The antibody covers a face of glutaredoxin from Salisediminibacterium that is built largely of loops, with helices and a strand contributing at the edges. It includes the Cys-Pro-Tyr-Cys motif typical of glutaredoxin active sites. All structures here are computed, as is every judgment of whether a substitution helps or hurts binding; nothing is measured.

Target sequence: MISEPITVYISKGCPYCEKVIAHLEEHDATFQVKNVSEDDDAFKEWKSINPMGTPLTVKGDRQVLGFSAEKLDALI

Starting Fv, heavy and light chains: VH: EVQLQESGAELVRPGTSVKMSCKAAGYTFTDYDIGWVKQRPGHGLEWIGDIDPYFGKTNYNEKFKGKATLTADTSSSTAYMQLSSLTSEDSALYYCARALSPGGSQLDYWGQGTLVTVSA VL: DIVMTQSPASLSASVGETVTITCRASENIYFQLTWYQQKQGKSPQLLVYNGEFLLEGVPSRFSGSGSGTQFSLKINSLQPEDFGSYYCQHGLGTPLTFGTGTKLEIK

Predicted complex (target, then binder):
């Protein structure tokens, strides 16, 4: 079993969403992307975690809102 | 406590420029975008644009491209807006405001506004 | 540009009443609607973000609802301090646009 998966919650019109995804790909991270604008189940998950904004990158109890290379690297 | 302190009122002539400031306190300046909003009677609230003080990236409402220039000085935690080629249509109250979240568009802390009056 | 239309443009109500202000977007903005209150002579203040979430410190008598193109702000048990203007704003893309505004007057 791999430990806690990384999920990136994105939305329509999201300014930093592509930047977070590109950063995780560049570092060969395993992650999944969920769109909260277009997927009701994704919206419910995001709402229960932190509905203040996107991109929201989550691993277990840890989260990074927006883009921070330093904070994202700490998740990987 | 988060605070945004805007510069004082400006009384200026048509055809000139004005530069106003928005000094941030109580948070990490580079973590949040600063948006700028114009308010005048009969025209409601108009979004001018925003600036990401970390990356220096700006987004402008097309209506204000060429009119407004947004900058930020991270060493002083201050955002600036310059309005050029002033006309009477630029007479308004101008707010700076901080985004609710990094990269967000919702504005949770607002300055008190800078009144610009353009008079012949 | 996304056009945000509010109704009513103005209303008067008594303390203790429940009022609802609506905001319509010209195209689908999903959940991305924010409500602001602006009291006379003051800066706008954020009440509700992303359609339904109250900013910390906002009284629970305020509630936001809606999605897509139709949104509402409800104020239960209206208080004297609730008078002022209310604006919606979409968060989908640029330019960000505000609603036309609703002026709430307390009888």
């Amino acid at each position: 079993m791999i430990s806690e998966p990384i999920t990136v919650y994105i939305s329509k019109g999201c300014p930093y969403c592509e930047k977070v995804i590109a950063h995780l790909e560049e570092h060969d991270a395993t992650f999944q992307v969920k769109n909260v604008s277009e997927d009701d189940d994704a919206f419910k998950e995001w709402k229960s975690i932190n509905p203040m904004g996107t991109p929201l990158t989550v691993k277990g109890d840890r989260q990074v809102l927006g883009f921070s290379a330093e904070k994202l690297d700490a998740l990987i | 406590e988060v605070q945004l302190q805007e510069s004082g009122a400006e009384l200026v002539r048509p055809g000139t420029s004005v530069k106003m400031s928005c000094k941030a306190a109580g948070y990490t300046f580079t973590d949040y975008d600063i948006g700028w909003v114009k308010q005048r009677p009969g025209h409601g609230l108009e979004w001018i644009g925003d600036i990401d003080p970390y990356f220096g990236k700006t987004n402008y409402n097309e209506k204000f491209k060429g009119k407004a220039t947004l900058t930020a000085d991270t060493s002083s935690s201050t955002a600036y807006m310059q309005l050029s080629s002033l006309t009477s249509e630029d007479s308004a109250l101008y707010y700076c405001a901080r985004a609710l979240s990094p990269g967000g568009s919702q504005l949770d802390y607002w300055g008190q506004g800078t009144l610009v009056t353009v008079s012949a | 540009d996304i056009v945000m239309t509010q109704s009513p443009a103005s209303l008067s109500a008594s303390v203790g009443e429940t009022v609802t202000i609506t905001c319509r977007a010209s195209e689908n903005i999903y959940f991305q609607l924010t409500w602001y209150q602006q009291k006379q002579g003051k800066s706008p203040q954020l009440l509700v973000y992303n359609g339904e979430f109250l900013l910390e410190g906002v009284p629970s008598r305020f509630s936001g609802s809606g999605s897509g193109t139709q949104f509402s702000l409800k104020i239960n048990s209206l208080q004297p301090e609730d008078f002022g203007s209310y604006y919606c704003q979409h968060g989908l893309g640029t330019p960000l646009t505000f609603g036309t505004g609703t002026k709430l007057e307390i009888k």

Numbering runs sequentially along each chain. Residues marked heavy or light are the antibody's, and the parent sequence is the best design at that point.

At the start, the heavy chain's CDR-H2 meets target Tyr16, Lys19 and Phe67, while CDR-H3 lies against target Met52 and Leu65. The light chain spans the rest, from target Ser11 and Lys12 across Val36, Ser37, Phe43 and Trp46 to Lys47, Pro51 and Met52.

## Round 1: light Leu55

The first substitution is phenylalanine in place of light Leu55, a CDR-L2 residue with no steady hold on the target. In the model, it appears to leave binding about where it was. Phenylalanine makes no lasting contact either, so its extra surface probably has nothing to bury against. The parent sequence stays.

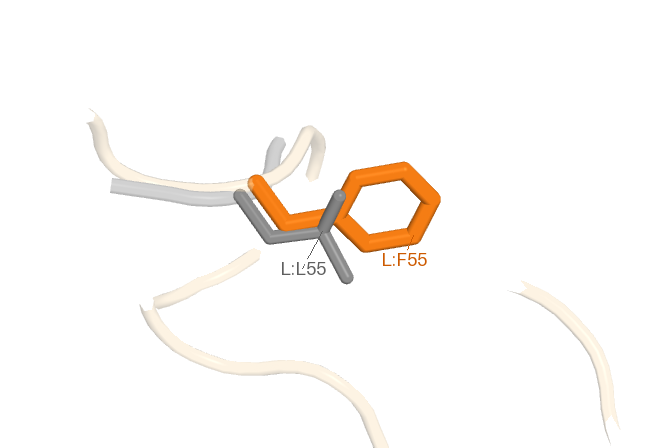
Phenylalanine in place of light Leu55, with the old side chain gray and the new one orange; target residues, blue in the close-ups, are too distant to be drawn here. Only one of the repeated predictions is pictured each time, with dashes for its possible hydrogen bonds; a bond that most other predictions lack is treated as absent in the text.

## Round 2: light Tyr30

Light Tyr30, in CDR-L1, rests against target Lys12 and Ser37. When arginine takes its place, binding is predicted to weaken, and the tyrosine is kept. Arginine only grazes target Ser37. Light Phe31 also loses target Ser11 and Ser37, and light Gln32 loses its hydrogen bond to the backbone of target Lys12. The ring may help seat the whole loop, whereas a flexible cation is a poor neighbor for lysine.

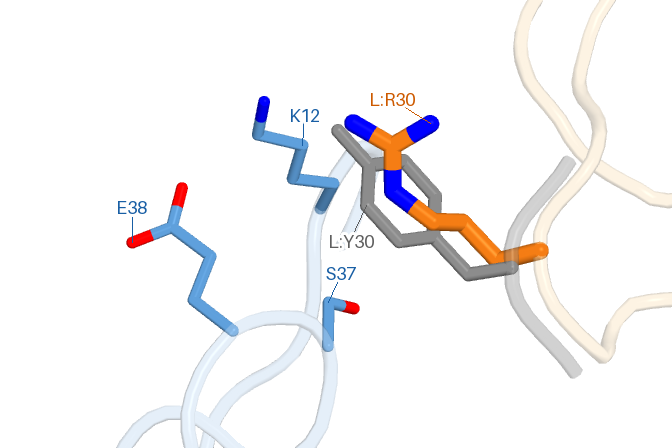
Arginine in place of light Tyr30, with target Lys12, Ser37 and Glu38.

## Round 3: light Tyr49

Next comes phenylalanine in place of light Tyr49, a framework residue lying on target Met52. Predicted affinity shows no real departure from the parent sequence, which stands. The ring still meets the methionine, and light Asn50 picks up contact with target Trp46. The hydroxyl seems dispensable.

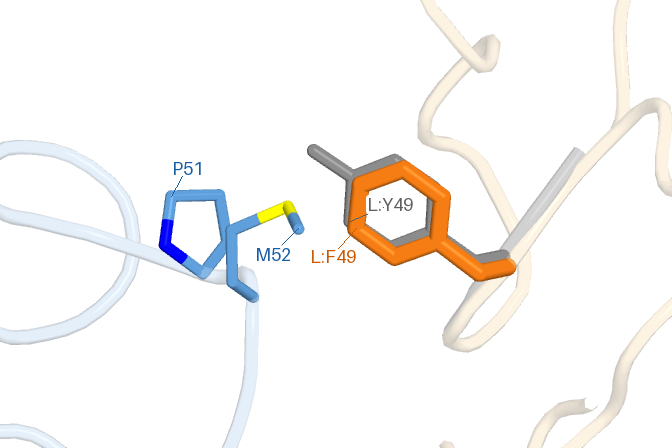
Phenylalanine in place of light Tyr49, with target Pro51 and Met52.

## Round 4: heavy Asp33

Heavy Asp33, in CDR-H1, just brushes target Tyr16. Putting phenylalanine in its place improves the modeled grip, and this becomes the parent sequence. The new ring stacks against target Pro15 and Tyr16. Elsewhere, light Tyr30 reaches target Glu38 and light Gln32 hydrogen-bonds to target Ser37, while heavy Ser101 leaves target Leu65 and light Phe31 leaves target Ser11. The gain likely comes from covering two rings with a nonpolar side chain instead of a carboxylate, which is costly to strip of water.

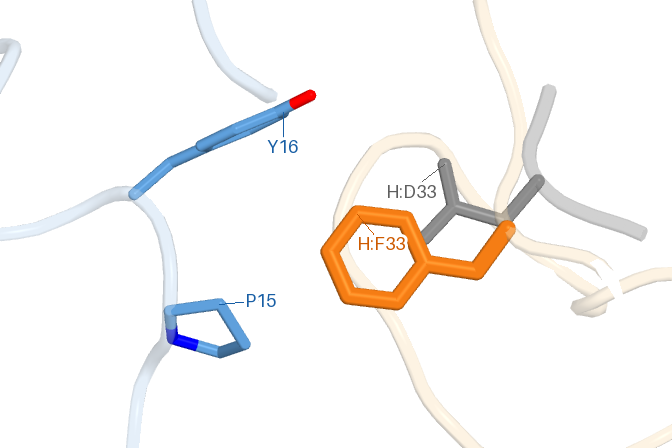
Phenylalanine in place of heavy Asp33, with target Pro15 and Tyr16.

## Round 5: light Asn50

This round tries tryptophan in place of light Asn50, which hydrogen-bonds from CDR-L2 to the backbone of target Pro51. The calculation suggests poorer binding, so asparagine remains. The indole does find target Ser11, Val36, Phe43 and Trp46, but the hydrogen bond goes, and light Phe31 loses target Val36, Ser37 and Trp46. The newcomer appears to compete for a patch that is already well filled.

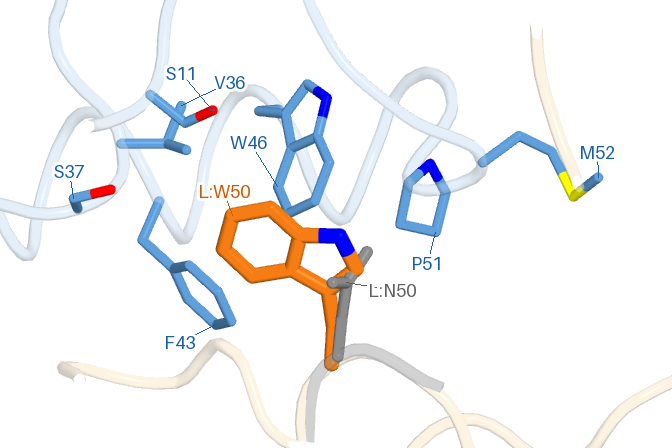
Tryptophan in place of light Asn50, with target Ser11, Val36, Phe43, Trp46 and Pro51.

## Round 6: heavy Gly103

Heavy Gly103, in CDR-H3, skims target Pro15 and Tyr16. Modeled here is tyrosine in its place, which appears to impair binding and is dropped. The ring engages those residues no better, while heavy Ser101 loses its hydrogen bond to the backbone of target Met52 and heavy Phe55 comes off target Tyr16. The loop may need glycine's small size or backbone freedom to sit properly.

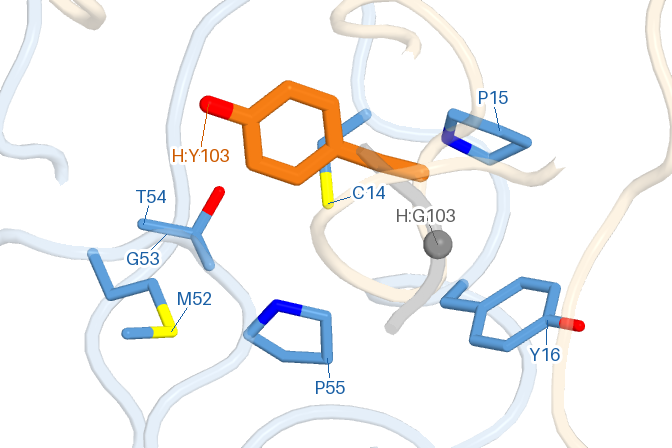
Tyrosine in place of heavy Gly103, with target Pro15, Tyr16 and Met52.

## Round 7: light Phe53

Light Phe53, in CDR-L2, lies across target Phe43, Lys47 and Pro51. With glutamine in its place, the interaction is expected to weaken sharply, and the parent sequence is retained. Only the contact with target Pro51 survives. An aromatic ring, a proline and the aliphatic stem of a lysine make a largely nonpolar surface, which a slender amide probably cannot cover.

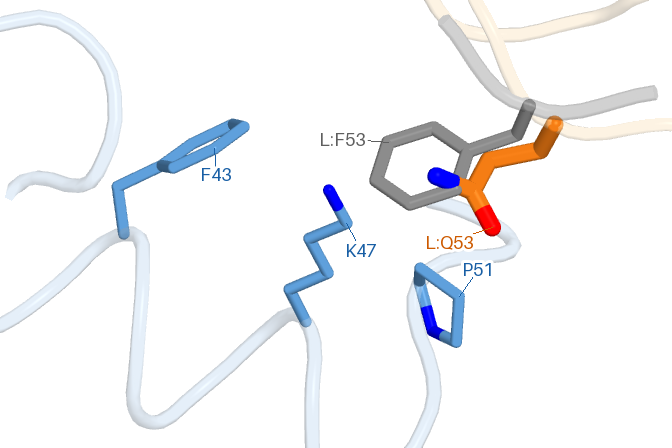
Glutamine in place of light Phe53, with target Phe43, Lys47 and Pro51.

## Round 8: light Phe31, Glu52 and Phe53

Three substitutions come together: leucine in place of light Phe31, arginine in place of light Glu52 and isoleucine in place of light Phe53. In the parent sequence, light Phe31 nestles among target Val36, Ser37, Phe43 and Trp46, light Glu52 forms a salt bridge with target Lys47, and light Phe53 covers target Phe43, Lys47 and Pro51.

Predicted affinity falls far below that of the parent sequence, which stays. The variant cannot be placed reliably on the target. Losing both rings and facing a lysine with a positive charge could each hurt, but their effects cannot be separated.

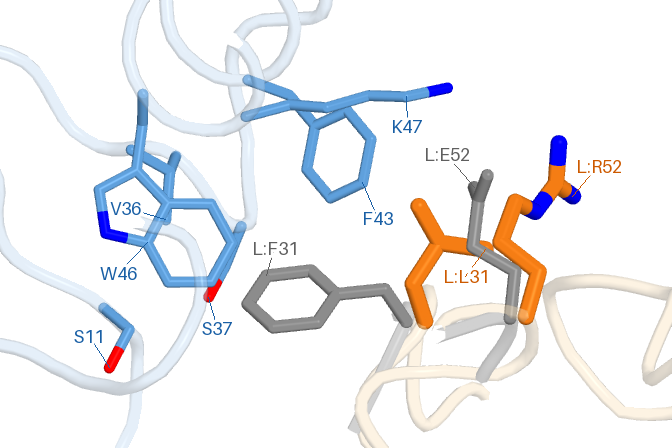
Leucine in place of light Phe31 and arginine in place of light Glu52, laid onto the earlier design's pose, with target Val36, Phe43, Trp46 and Lys47.

## Round 9: heavy Tyr54 and Leu100, light Phe31

Here we have leucine in place of heavy Tyr54, valine in place of heavy Leu100 and methionine in place of light Phe31. Heavy Tyr54 is in glancing contact with target Tyr16, heavy Leu100 leans on target Met52, and light Phe31 occupies the patch around target Phe43 and Trp46.

Grafting these onto the parent sequence greatly loosens its predicted grip, and none is kept. No trustworthy pose emerges. A flexible methionine may fill the patch poorly and valine may fall short of target Met52, though no single substitution can be blamed.

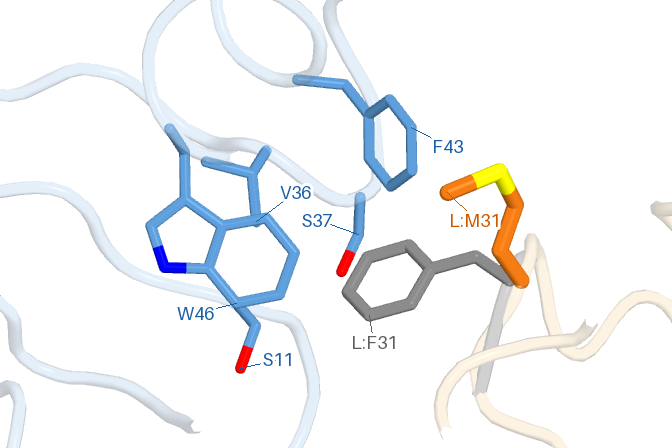
Methionine in place of light Phe31, laid onto the earlier design's pose, with target Val36, Ser37, Phe43 and Trp46.

## Round 10: light Phe31, Asn50 and Gly91

This variant has histidine in place of light Phe31, phenylalanine in place of light Asn50 and arginine in place of light Gly91. The old residues respectively fill the patch around target Trp46, bond to the backbone of target Pro51 and, from CDR-L3, graze target Lys12.

The modeling points to much poorer binding, and the set is discarded. Histidine holds only target Phe43, the new phenylalanine meets target Trp46, and arginine hydrogen-bonds to target Ser11. Taken together, these seem a poor exchange for the original packing and backbone bond.

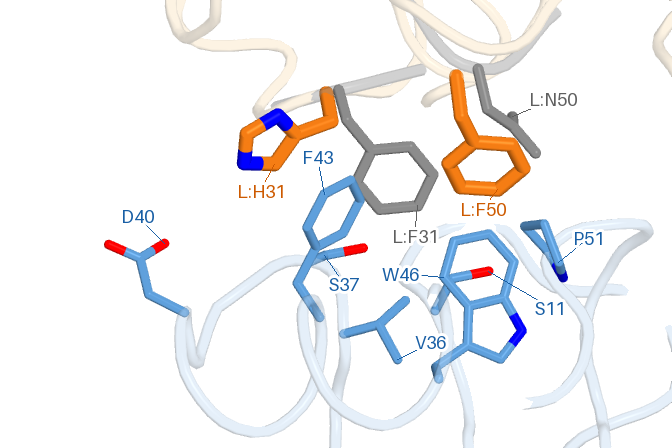
Histidine in place of light Phe31 and phenylalanine in place of light Asn50, with target Ser11, Phe43, Trp46 and Pro51.

## Round 11: heavy Gly103, light Phe53 and Leu92

The substitutions are proline in place of heavy Gly103, leucine in place of light Phe53 and methionine in place of light Leu92. The glycine skims target Pro15 and Tyr16, the phenylalanine covers target Phe43, Lys47 and Pro51, and the leucine rests on target Lys12.

As modeled, the combination badly impairs binding, so the parent sequence stands. The pose is too uncertain to read contacts from. Proline could distort CDR-H3 and leucine offers less surface than the ring, but neither effect is isolated.

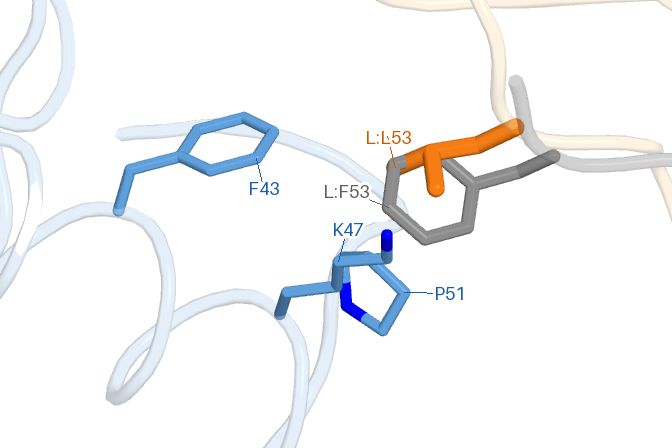
Leucine in place of light Phe53, with target Phe43, Lys47 and Pro51.

## Round 12: heavy Tyr54

Heavy Tyr54, in CDR-H2, makes only marginal contact with target Tyr16. When glutamine takes its place, binding is predicted to strengthen, giving a new parent sequence. The amide hydrogen-bonds to target Tyr16. This site seems to reward a flexible polar partner over a ring that buries little.

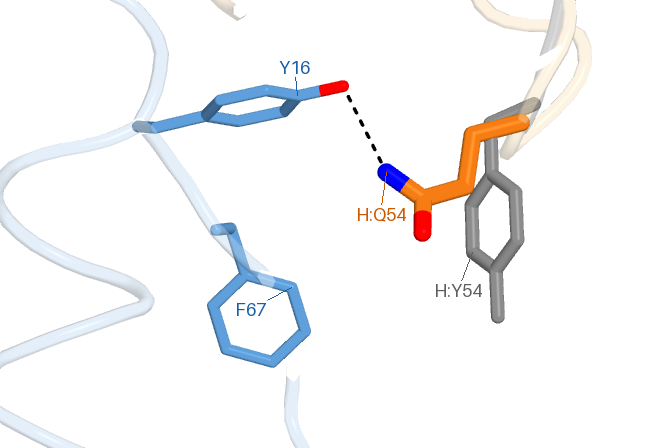
Glutamine in place of heavy Tyr54, with target Tyr16 and Phe67.

## Round 13: heavy Gly104

Next is serine in place of heavy Gly104, a CDR-H3 residue with no persistent target contact. Computed affinity declines from the parent sequence, and glycine is kept. Serine does not engage the target either, so the contacts leave this result unexplained.

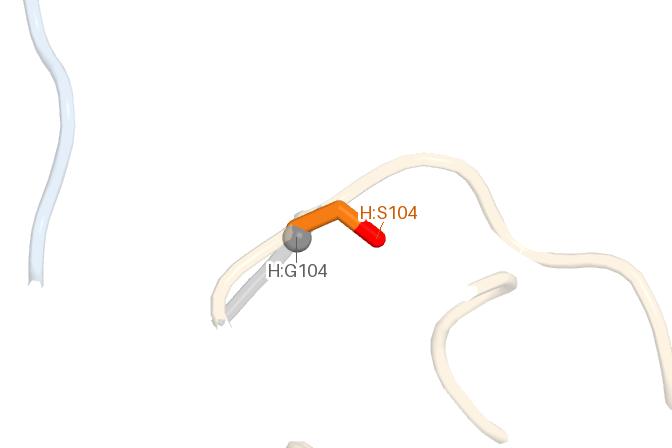
Serine in place of heavy Gly104, with no target residue near enough to draw.

## Round 14: heavy Pro53 and Asp108, light Gln32

This round combines isoleucine in place of heavy Pro53, alanine in place of heavy Asp108 and lysine in place of light Gln32. Neither heavy residue holds the target steadily, while light Gln32 hydrogen-bonds to target Ser37 and the backbone of target Lys12.

Grafting the set onto the parent sequence tightens its predicted grip, and all three are carried forward. Lysine keeps the backbone bond and trades target Ser37 for Ser11. The two heavy positions remain out of contact, but heavy Gln54 now bonds to the backbone of target Phe67. The lysine may fit better, or the isoleucine may reshape CDR-H2; the credit belongs to the set.

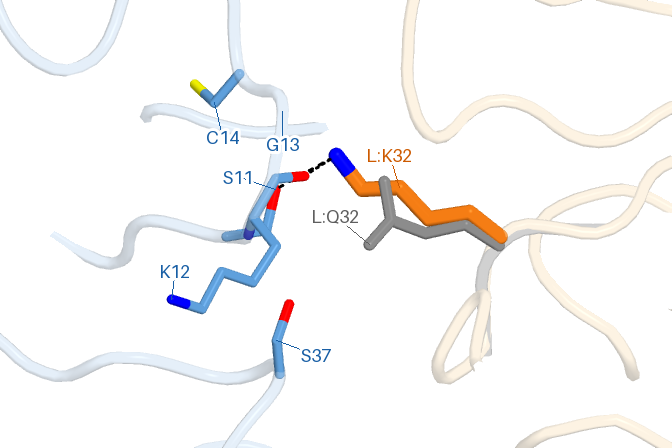
Lysine in place of light Gln32, with target Ser11, Lys12 and Ser37.

## Round 15: heavy Gly104

Serine in place of heavy Gly104, which still lacks a steady contact, is tried on the new parent sequence. The calculation suggests essentially unchanged binding, and it is not adopted. Serine stays clear of the target, although heavy Gln54 regains its bond to target Tyr16. The earlier penalty may depend on the surrounding sequence or reflect uncertainty in the prediction.

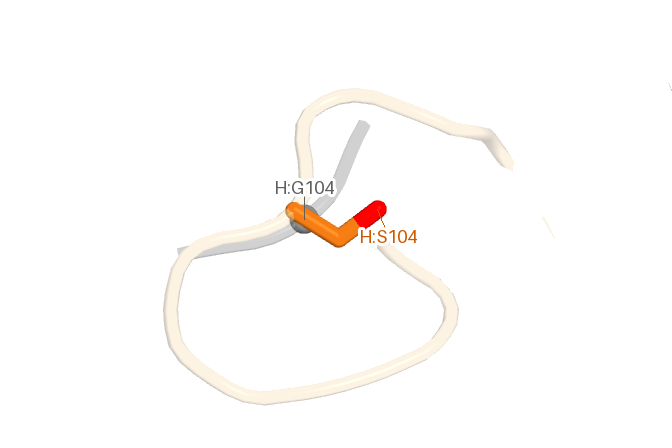
Serine in place of heavy Gly104, with no target residue close enough to show.

## Round 16: light Phe31

Light Phe31 now touches target Ser11, Val36, Ser37, Phe43 and Trp46. Modeled in this case is isoleucine in its place, which appears to impair binding severely and is rejected. It keeps target Phe43 and Trp46 but loses the others. With this position changed alone, hydrophobicity looks insufficient: the patch probably needs a broad, flat, nonpolar ring, consistent with the combinations carrying leucine, methionine or histidine.

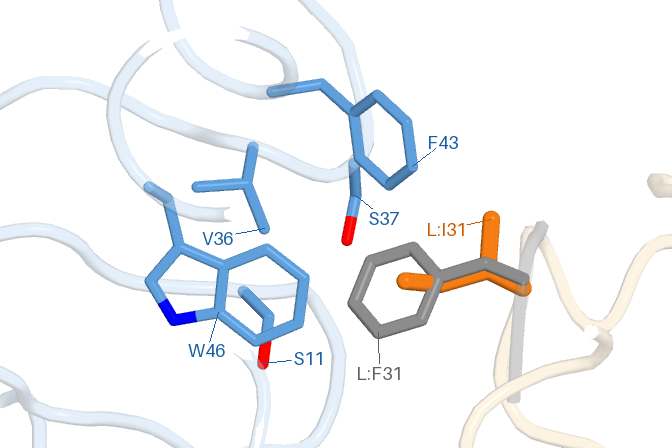
Isoleucine in place of light Phe31, with target Ser11, Val36, Ser37, Phe43 and Trp46.

## Round 17: light Leu55

Phenylalanine in place of light Leu55, still without a steady target contact, is applied to the current parent sequence. Predicted binding remains much the same, so leucine stays. The ring again finds no partner on the target.

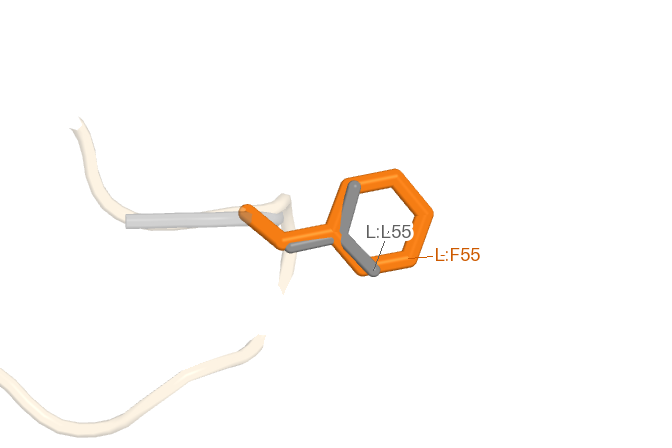
Phenylalanine in place of light Leu55, with no target residue within drawing range.

## What the target wants

The best design comes from round 14 and is predicted to bind far better than the start, with a confidently modeled interface. It carries heavy Phe33, Ile53, Gln54 and Ala108, and light Lys32.

Final sequence: VH: EVQLQESGAELVRPGTSVKMSCKAAGYTFTDYFIGWVKQRPGHGLEWIGDIDIQFGKTNYNEKFKGKATLTADTSSSTAYMQLSSLTSEDSALYYCARALSPGGSQLAYWGQGTLVTVSA VL: DIVMTQSPASLSASVGETVTITCRASENIYFKLTWYQQKQGKSPQLLVYNGEFLLEGVPSRFSGSGSGTQFSLKINSLQPEDFGSYYCQHGLGTPLTFGTGTKLEIK

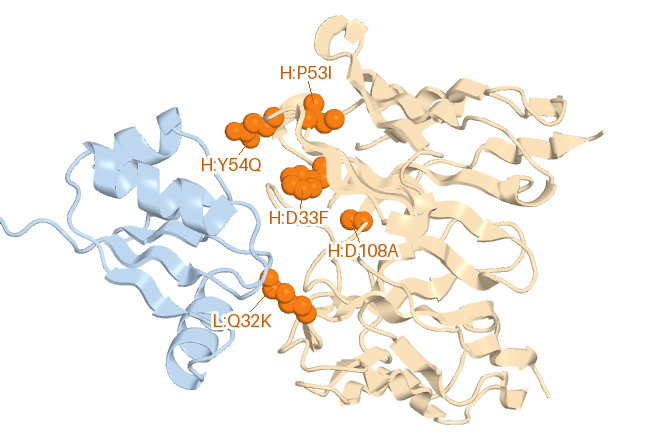
The final complex, with the target pale blue, the binder pale orange and side chains that differ from the start as orange spheres.

Above all, the predictions favor phenylalanine at light 31 and 53, covering the nonpolar surface around target Phe43, Trp46 and Pro51. They also favor rings at heavy 33, against target Pro15 and Tyr16, and at light 30, against target Lys12 and Ser37. At light 49, either tyrosine or phenylalanine serves target Met52.

Around these rings, the preferred design places polar side chains that reach the target's backbone: light Lys32 to Lys12, light Asn50 to Pro51, heavy Gln54 to Phe67 and heavy Ser101 to Met52. It also keeps heavy Asp52 and Phe55 on target Tyr16, and light Glu52 paired with target Lys47, though none of these was changed alone.

The predictions argue against smaller or polar replacements at light 31 and 53, arginine at light 30, a bulky ring at light 50 and giving up glycine at heavy 103. They offer no reward for enlarging light 55 or heavy 104, which never settle against the target.